# Antibody variants against YjcQ

A glutamate on the YjcQ protein of Bacillota is held in two ways by the starting antibody: a light-chain loop hydrogen-bonds to it through the loop's backbone, and an arginine pairs with its charge. All structures and binding outcomes described here come from computation, not measurement.

Target sequence: MAKDDYDVVVFRILVYLYAIFKGKQIFDQHIFLKVISKVEEDYLYRVLEMMQSEGLIEGLQFRKAWGGVVILINDLDDISITSDGIHYLLENSRMKKLKDFLSGQTGAIASLIQLVFTVV

Starting antibody Fv: VH: QVQLVQSGAEVKKPGSSVKVSCKASGYTFTDYGISWVRQAPGQGLEYLGYITPKLGFTNYNDKFKGRVTITADKSTSTAYMELSSLRSEDTAVYYCARGSARRSYSALDVWGQGTMVTVSS VL: DVVMTQSPLSLPVTLGQPASISCRSSQSWFKRLLILNLYWFQQRPGQSPRRLIYKASNRDSGVPDRFSGSGSGTDFTLKISRVEAEDVGVYYCMQGLESPSTFGQGTKLEIK

Structure prediction before any mutation:
Amino acid sequence: MAKDDYDVVVFRILVYLYAIFKGKQIFDQHIFLKVISKVEEDYLYRVLEMMQSEGLIEGLQFRKAWGGVVILINDLDDISITSDGIHYLLENSRMKKLKDFLSGQTGAIASLIQLVFTVV
Amino acid sequence: QVQLVQSGAEVKKPGSSVKVSCKASGYTFTDYGISWVRQAPGQGLEYLGYITPKLGFTNYNDKFKGRVTITADKSTSTAYMELSSLRSEDTAVYYCARGSARRSYSALDVWGQGTMVTVSS
Amino acid sequence: DVVMTQSPLSLPVTLGQPASISCRSSQSWFKRLLILNLYWFQQRPGQSPRRLIYKASNRDSGVPDRFSGSGSGTDFTLKISRVEAEDVGVYYCMQGLESPSTFGQGTKLEIK
């Protein structure tokens, strides 16, 4: 499973934003970039734009430039998870498999999964 | 009116520790990060690290090899920076500065008055 | 660490003349995010630093409109359209994108 697979990047973003929604985190750009494993910048923006168009996240403003390049015109930390994003994270079968797979790893993503999905 | 007020100047011996305080007022303390920056005499600005007081997350400049510890007391709206194993090159003015809650390590929109720390044998 | 390189380091200017300070980042991976995390500070003699510009081009409240920031990619510029006596001090750029945040070396602006 490649680190830059669409579903993997989507899962990593949603888990982080859900931690923020639950009041367990505040947005920290350094943590965000670590959680998503520093994917290519144009790809990151296309993923974010698609997640927003599907209603999983909100708050970002994009503009298309020459060559179809997606440009973020507000702040990355204006991002928030929607209720549809929460339900997708918690109920989608692919997201559940990714949770189990990534919870067995080390680093920021495993720590976030523990933080978000524990009852404590 | 947003304000950061720091503790007074300190003179320390090599090998000891110093703890500088930064009291915030005029805003909701837990909504913003607090960063620490130092300036050696006649030199530029050097970033030490930050804390996000709401949850106590910290991030440090690796240059200091675990000698720096940043804490916050939400009940007093006060952040602290402790630098251990002091060396003469640690002589500097130490500033606290307010970061953004969204970007806890950046922004630096309000600065404290600075605290001179002198390390001499 | 991301290195921020300022030019010039010393800038003598005649009152009423323009001044321009450049800042270049060694970071090129997230160029568009860098613009959103590029700041300029002024430090007057004997004072704490004061933020002038955020997101490369946005003036803070209370900063005179003779100050302007611009830039793209890894190259950024702070301009003062007409230097006044109160502008004497040291100017720093800073990147806040990658940890640790890093400052340029500073540019000392003096009236000649």

Antibody residues carry H: for the heavy chain or L: for the light chain, with sequential numbering along each. Residues without a prefix, such as that glutamate, E41, belong to the target. Each variant is made from the incumbent, the best design so far, and compared with it.

## CDR-H2 and the target loop around I26

H:Y50 lies against D28 and hydrogen-bonds to it. What does H:Y50V do?

Prediction: The variant ranks worse, and tyrosine stays. Valine cannot be placed with confidence, so its contacts are unknown. It is shorter and has no hydroxyl, which probably costs the bond to D28.

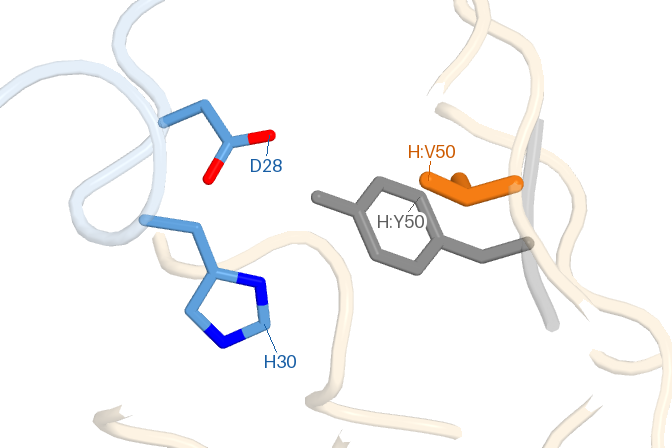
H:Y50V beside D28 and H30, with the old side chain gray, the new one orange and target residues blue. Each close-up shows one of several predicted models, with close polar atoms joined by dashes; the text counts only contacts that most of the models share.

H:L55 rests on K24 and Q25. How does the aromatic replacement H:L55F fare?

Prediction: It ranks about the same, so leucine is retained. The ring contacts I26 instead, and H:R102 gains a salt bridge to D77. The new contacts seem to be worth about as much as the old.

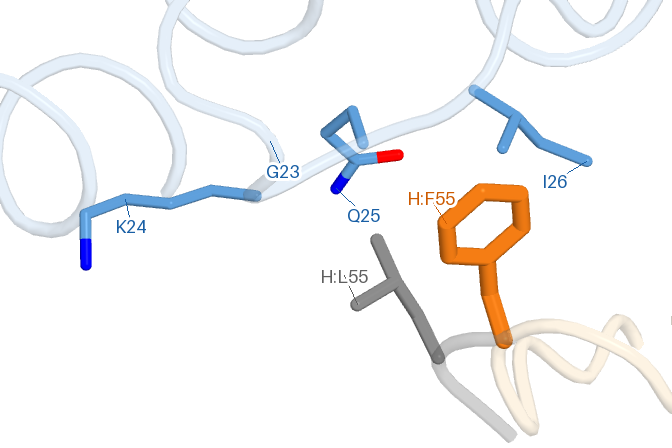
H:L55F with target residues G23, K24, Q25 and I26.

H:T52 sits against I26. What follows from H:T52F?

Prediction: The modelled interface improves, and this variant becomes the incumbent. The partner is still I26, but a broad nonpolar ring probably covers the isoleucine better than a small, partly polar threonine does.

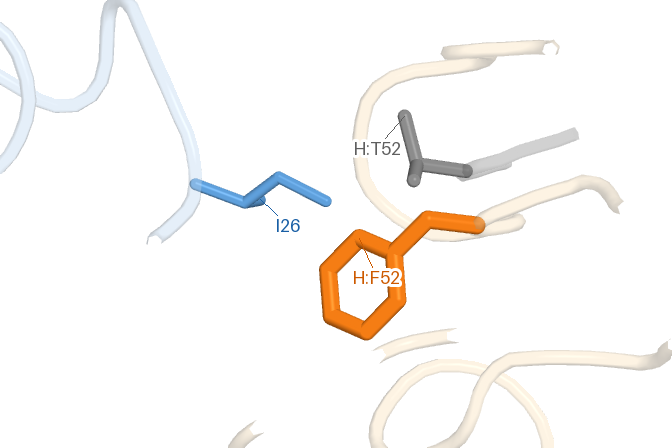
H:T52F next to target residue I26.

## CDR-L1 near K38 and E41

L:W29 leans on K38. What happens when L:W29R exchanges its rings for a flexible, positively charged side chain?

Prediction: Predicted affinity rises, and the mutation is carried forward. Arginine only grazes E40 and E41, so direct contacts explain little. Attraction to those acidic residues is one possible reason.

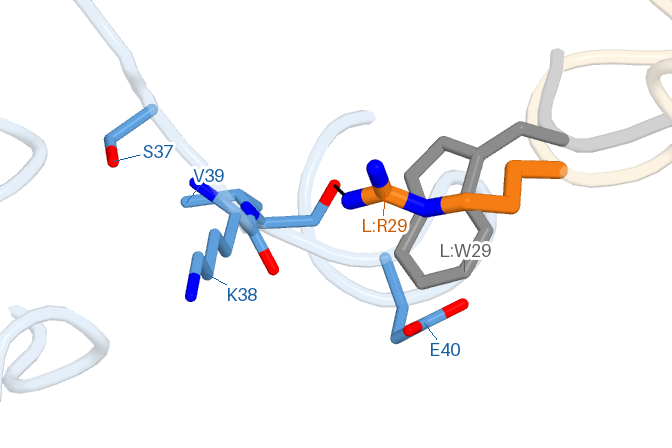
L:W29R with target residues S37, K38, V39 and E40.

Its neighbour L:F30 contacts the target's L33 and E41. What is the effect of L:F30N?

Prediction: The variant ranks far worse and is set aside. No reliable pose emerges for it, which leaves the explanation tentative. A small polar amide is likely a poor substitute for a nonpolar ring against leucine.

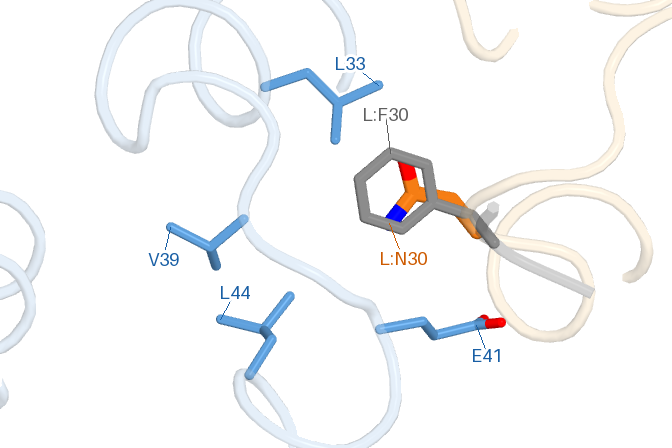
L:F30N among target residues L33, V39, E41 and L44.

## CDR-H2 and CDR-L3 along Q25 to I31

In the incumbent, H:F57 lies against I31. How does the polar replacement H:F57Q compare?

Prediction: It ranks far better and takes over as incumbent. Glutamine settles along Q25 and I26 and hydrogen-bonds to the I26 backbone. Elsewhere, H:Y50 gains contact with the target's H30 and L:R29 bonds to the S37 backbone, while H:R103 loses its salt bridge to D75. The amide may anchor the target loop through a bond that phenylalanine cannot offer, though the wider adjustments could also contribute.

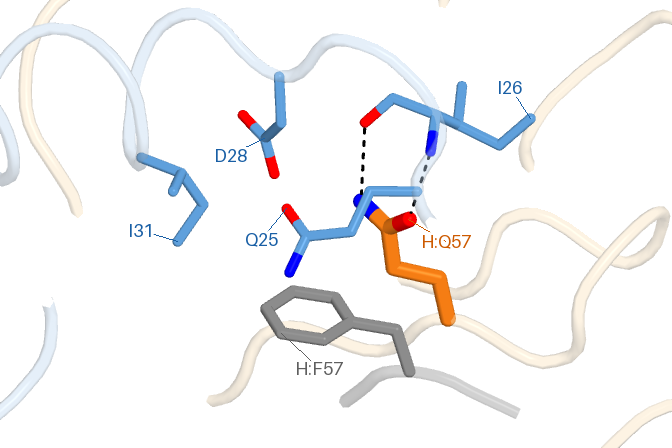
H:F57Q with target residues Q25, I26, D28 and I31.

L:E98 now only brushes the target's H30. Does shortening it with L:E98D matter?

Prediction: The ranking is essentially unchanged, and glutamate stays. Aspartate makes the same faint contact with the same charge, suggesting that side-chain length matters little here.

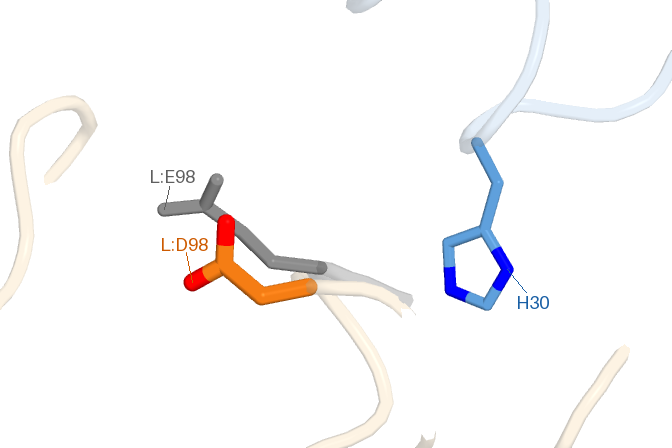
L:E98D near target residue H30.

H:Q57 touches Q25 and I26 and bonds to the I26 backbone. What comes of H:Q57V?

Prediction: Predicted affinity falls sharply, so glutamine is kept. Valine scarcely reaches Q25 and I31, and the backbone bond is gone. H:Y50 also loses its contact and hydrogen bond with H30, and H:F52 comes away from D28. Both a large and a small nonpolar residue trail glutamine, which points to its combination of reach and hydrogen bonding.

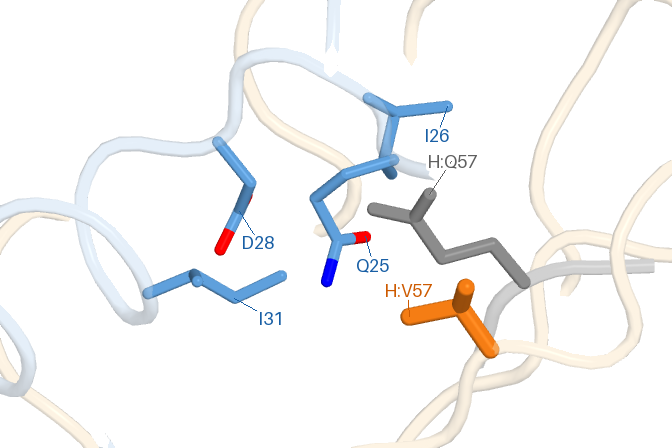
H:Q57V with target residues Q25, I26, D28 and I31.

## CDR-L1 and the target's leucines

L:L36 rests against L72. What does L:L36N, similar in size but polar, do?

Prediction: The modelled interface deteriorates, and the incumbent stands. Asparagine makes only glancing contact with N74 and D75. Nearby, L:R32 loses its salt bridge to E41 and its contacts with V69 and I71. The leucine pairing may therefore help to position the rest of the loop.

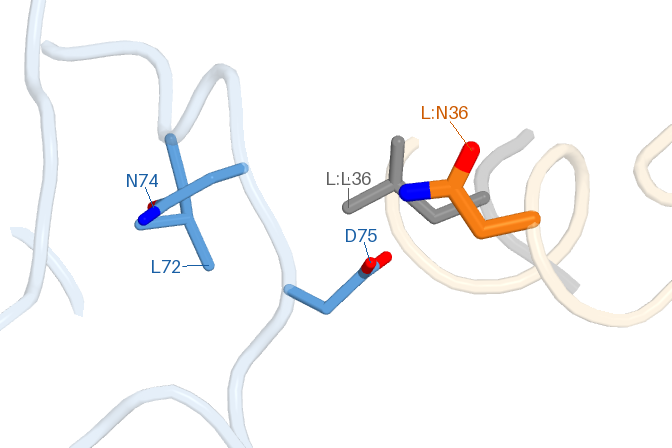
L:L36N with target residues L72, N74 and D75.

L:F30 still meets the target's L33 and E41. How does a different ring, introduced by L:F30H, perform?

Prediction: This variant ranks worse and is dropped. Histidine keeps the contact with L33 but not with E41, and L:R29 loses its bond to the S37 backbone. Together with the asparagine result, this suggests that a ring helps and that a larger, less polar one fits better.

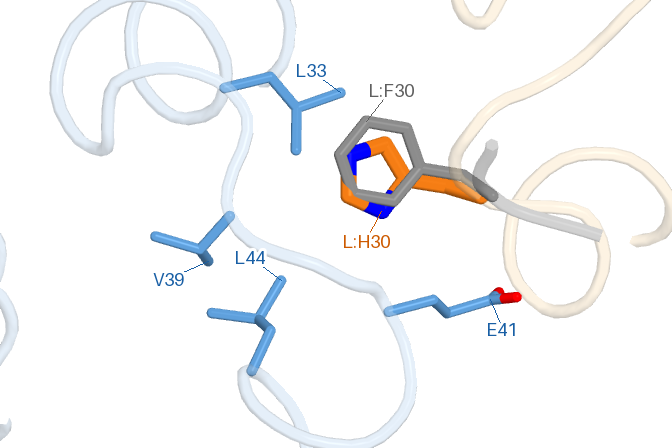
L:F30H among target residues L33, V39, E41 and L44.

## The heavy-chain loops and CDR-L3

H:L55 now lies along Q25 and I26. What changes with H:L55Y?

Prediction: Computed affinity falls, and leucine remains. Tyrosine keeps both partners and also reaches G23, hydrogen-bonding to its backbone, so the contacts do not explain the decline. Since phenylalanine is neutral in an earlier background, the cost may lie in taking the hydroxyl out of water or in fitting a ring into the since altered loop.

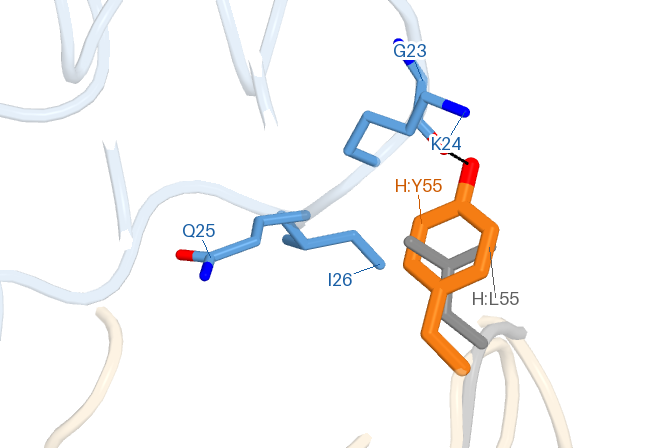
H:L55Y with target residues G23, K24, Q25 and I26.

H:S104 has no consistent contact with the target. Does the extra methyl group of H:S104T make a difference?

Prediction: The variant ranks about level with the incumbent and is not adopted. Threonine finds no lasting partner either, which probably accounts for the tie, although L:L97 gains a contact with Q29.

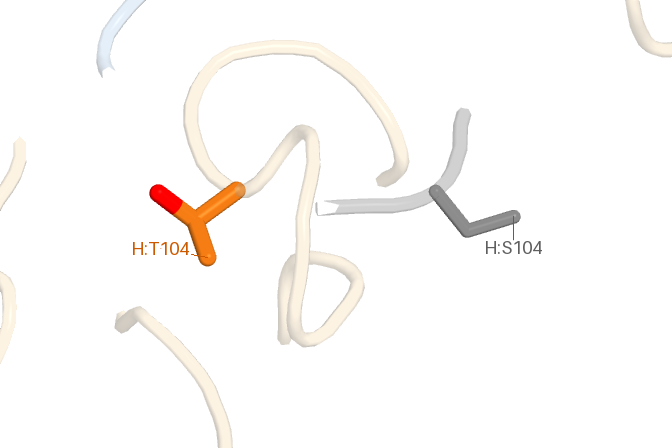
H:S104T, with the old binder laid onto the new pose and no target residue close enough to be drawn.

L:L97 sits against the target's L33. What results from swapping in its isomer with L:L97I?

Prediction: The modelled interface deteriorates, so leucine stays. Isoleucine only skims Q29, H30 and L33. Branching closer to the backbone probably leaves it the less suitable shape, despite similar hydrophobicity.

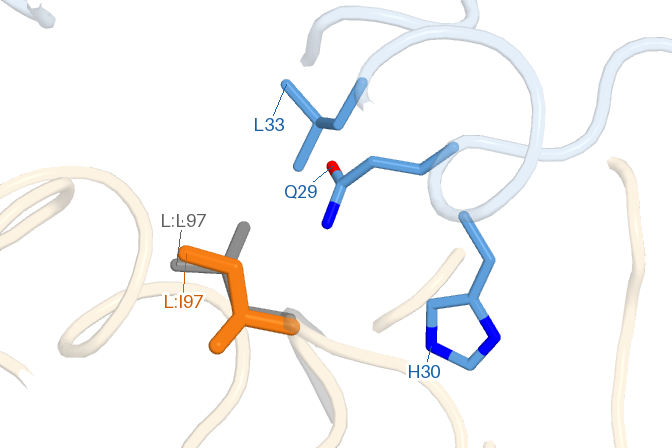
L:L97I with target residues Q29, H30 and L33.

H:R103 lies against D77. What happens when H:R103S removes its length and charge?

Prediction: Predicted affinity holds roughly steady, and the incumbent is unchanged. Serine hardly reaches D77. The arginine forms no salt bridge in the incumbent, so there may be little to lose.

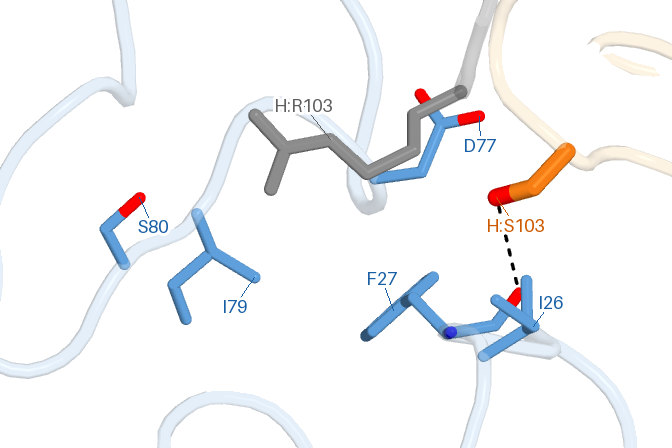
H:R103S with target residues I26, F27, D77, I79 and S80.

## The whole interface

The best design overall is H:T52F + H:F57Q + L:W29R. It ranks far better than the start, and its interface is predicted with confidence.

Final sequence: VH: QVQLVQSGAEVKKPGSSVKVSCKASGYTFTDYGISWVRQAPGQGLEYLGYIFPKLGQTNYNDKFKGRVTITADKSTSTAYMELSSLRSEDTAVYYCARGSARRSYSALDVWGQGTMVTVSS VL: DVVMTQSPLSLPVTLGQPASISCRSSQSRFKRLLILNLYWFQQRPGQSPRRLIYKASNRDSGVPDRFSGSGSGTDFTLKISRVEAEDVGVYYCMQGLESPSTFGQGTKLEIK

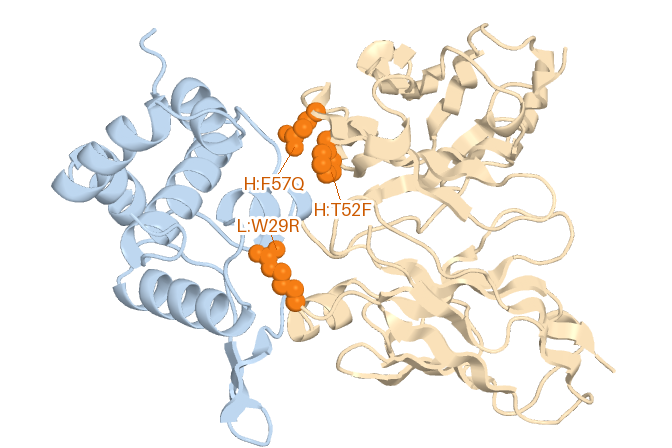
The final complex, with the target pale blue, the binder pale orange and the side chains that differ from the start as orange spheres.

On the heavy chain, the predictions favor a close fit to the target stretch from Q25 to H30. That means tyrosine at H:50 to bond with D28 and H30, phenylalanine at H:52 to cover I26, and glutamine at H:57 to reach the I26 backbone. Leucine suffices at H:55.

On the light chain, they favor arginine over tryptophan at L:29, along with well-fitted nonpolar side chains against the target's leucines: phenylalanine at L:30 and leucine at L:97 for L33, and leucine at L:36 for L72. The backbone from L:K31 to L:L33 holds E41, and L:R32 pairs with E41 and D42, although no variant tests those positions.

The predictions argue against valine at H:50 or H:57, smaller polar residues at L:30, asparagine at L:36, isoleucine at L:97 and tyrosine at H:55. They are largely indifferent to the mutations tried at H:103, H:104 and L:98.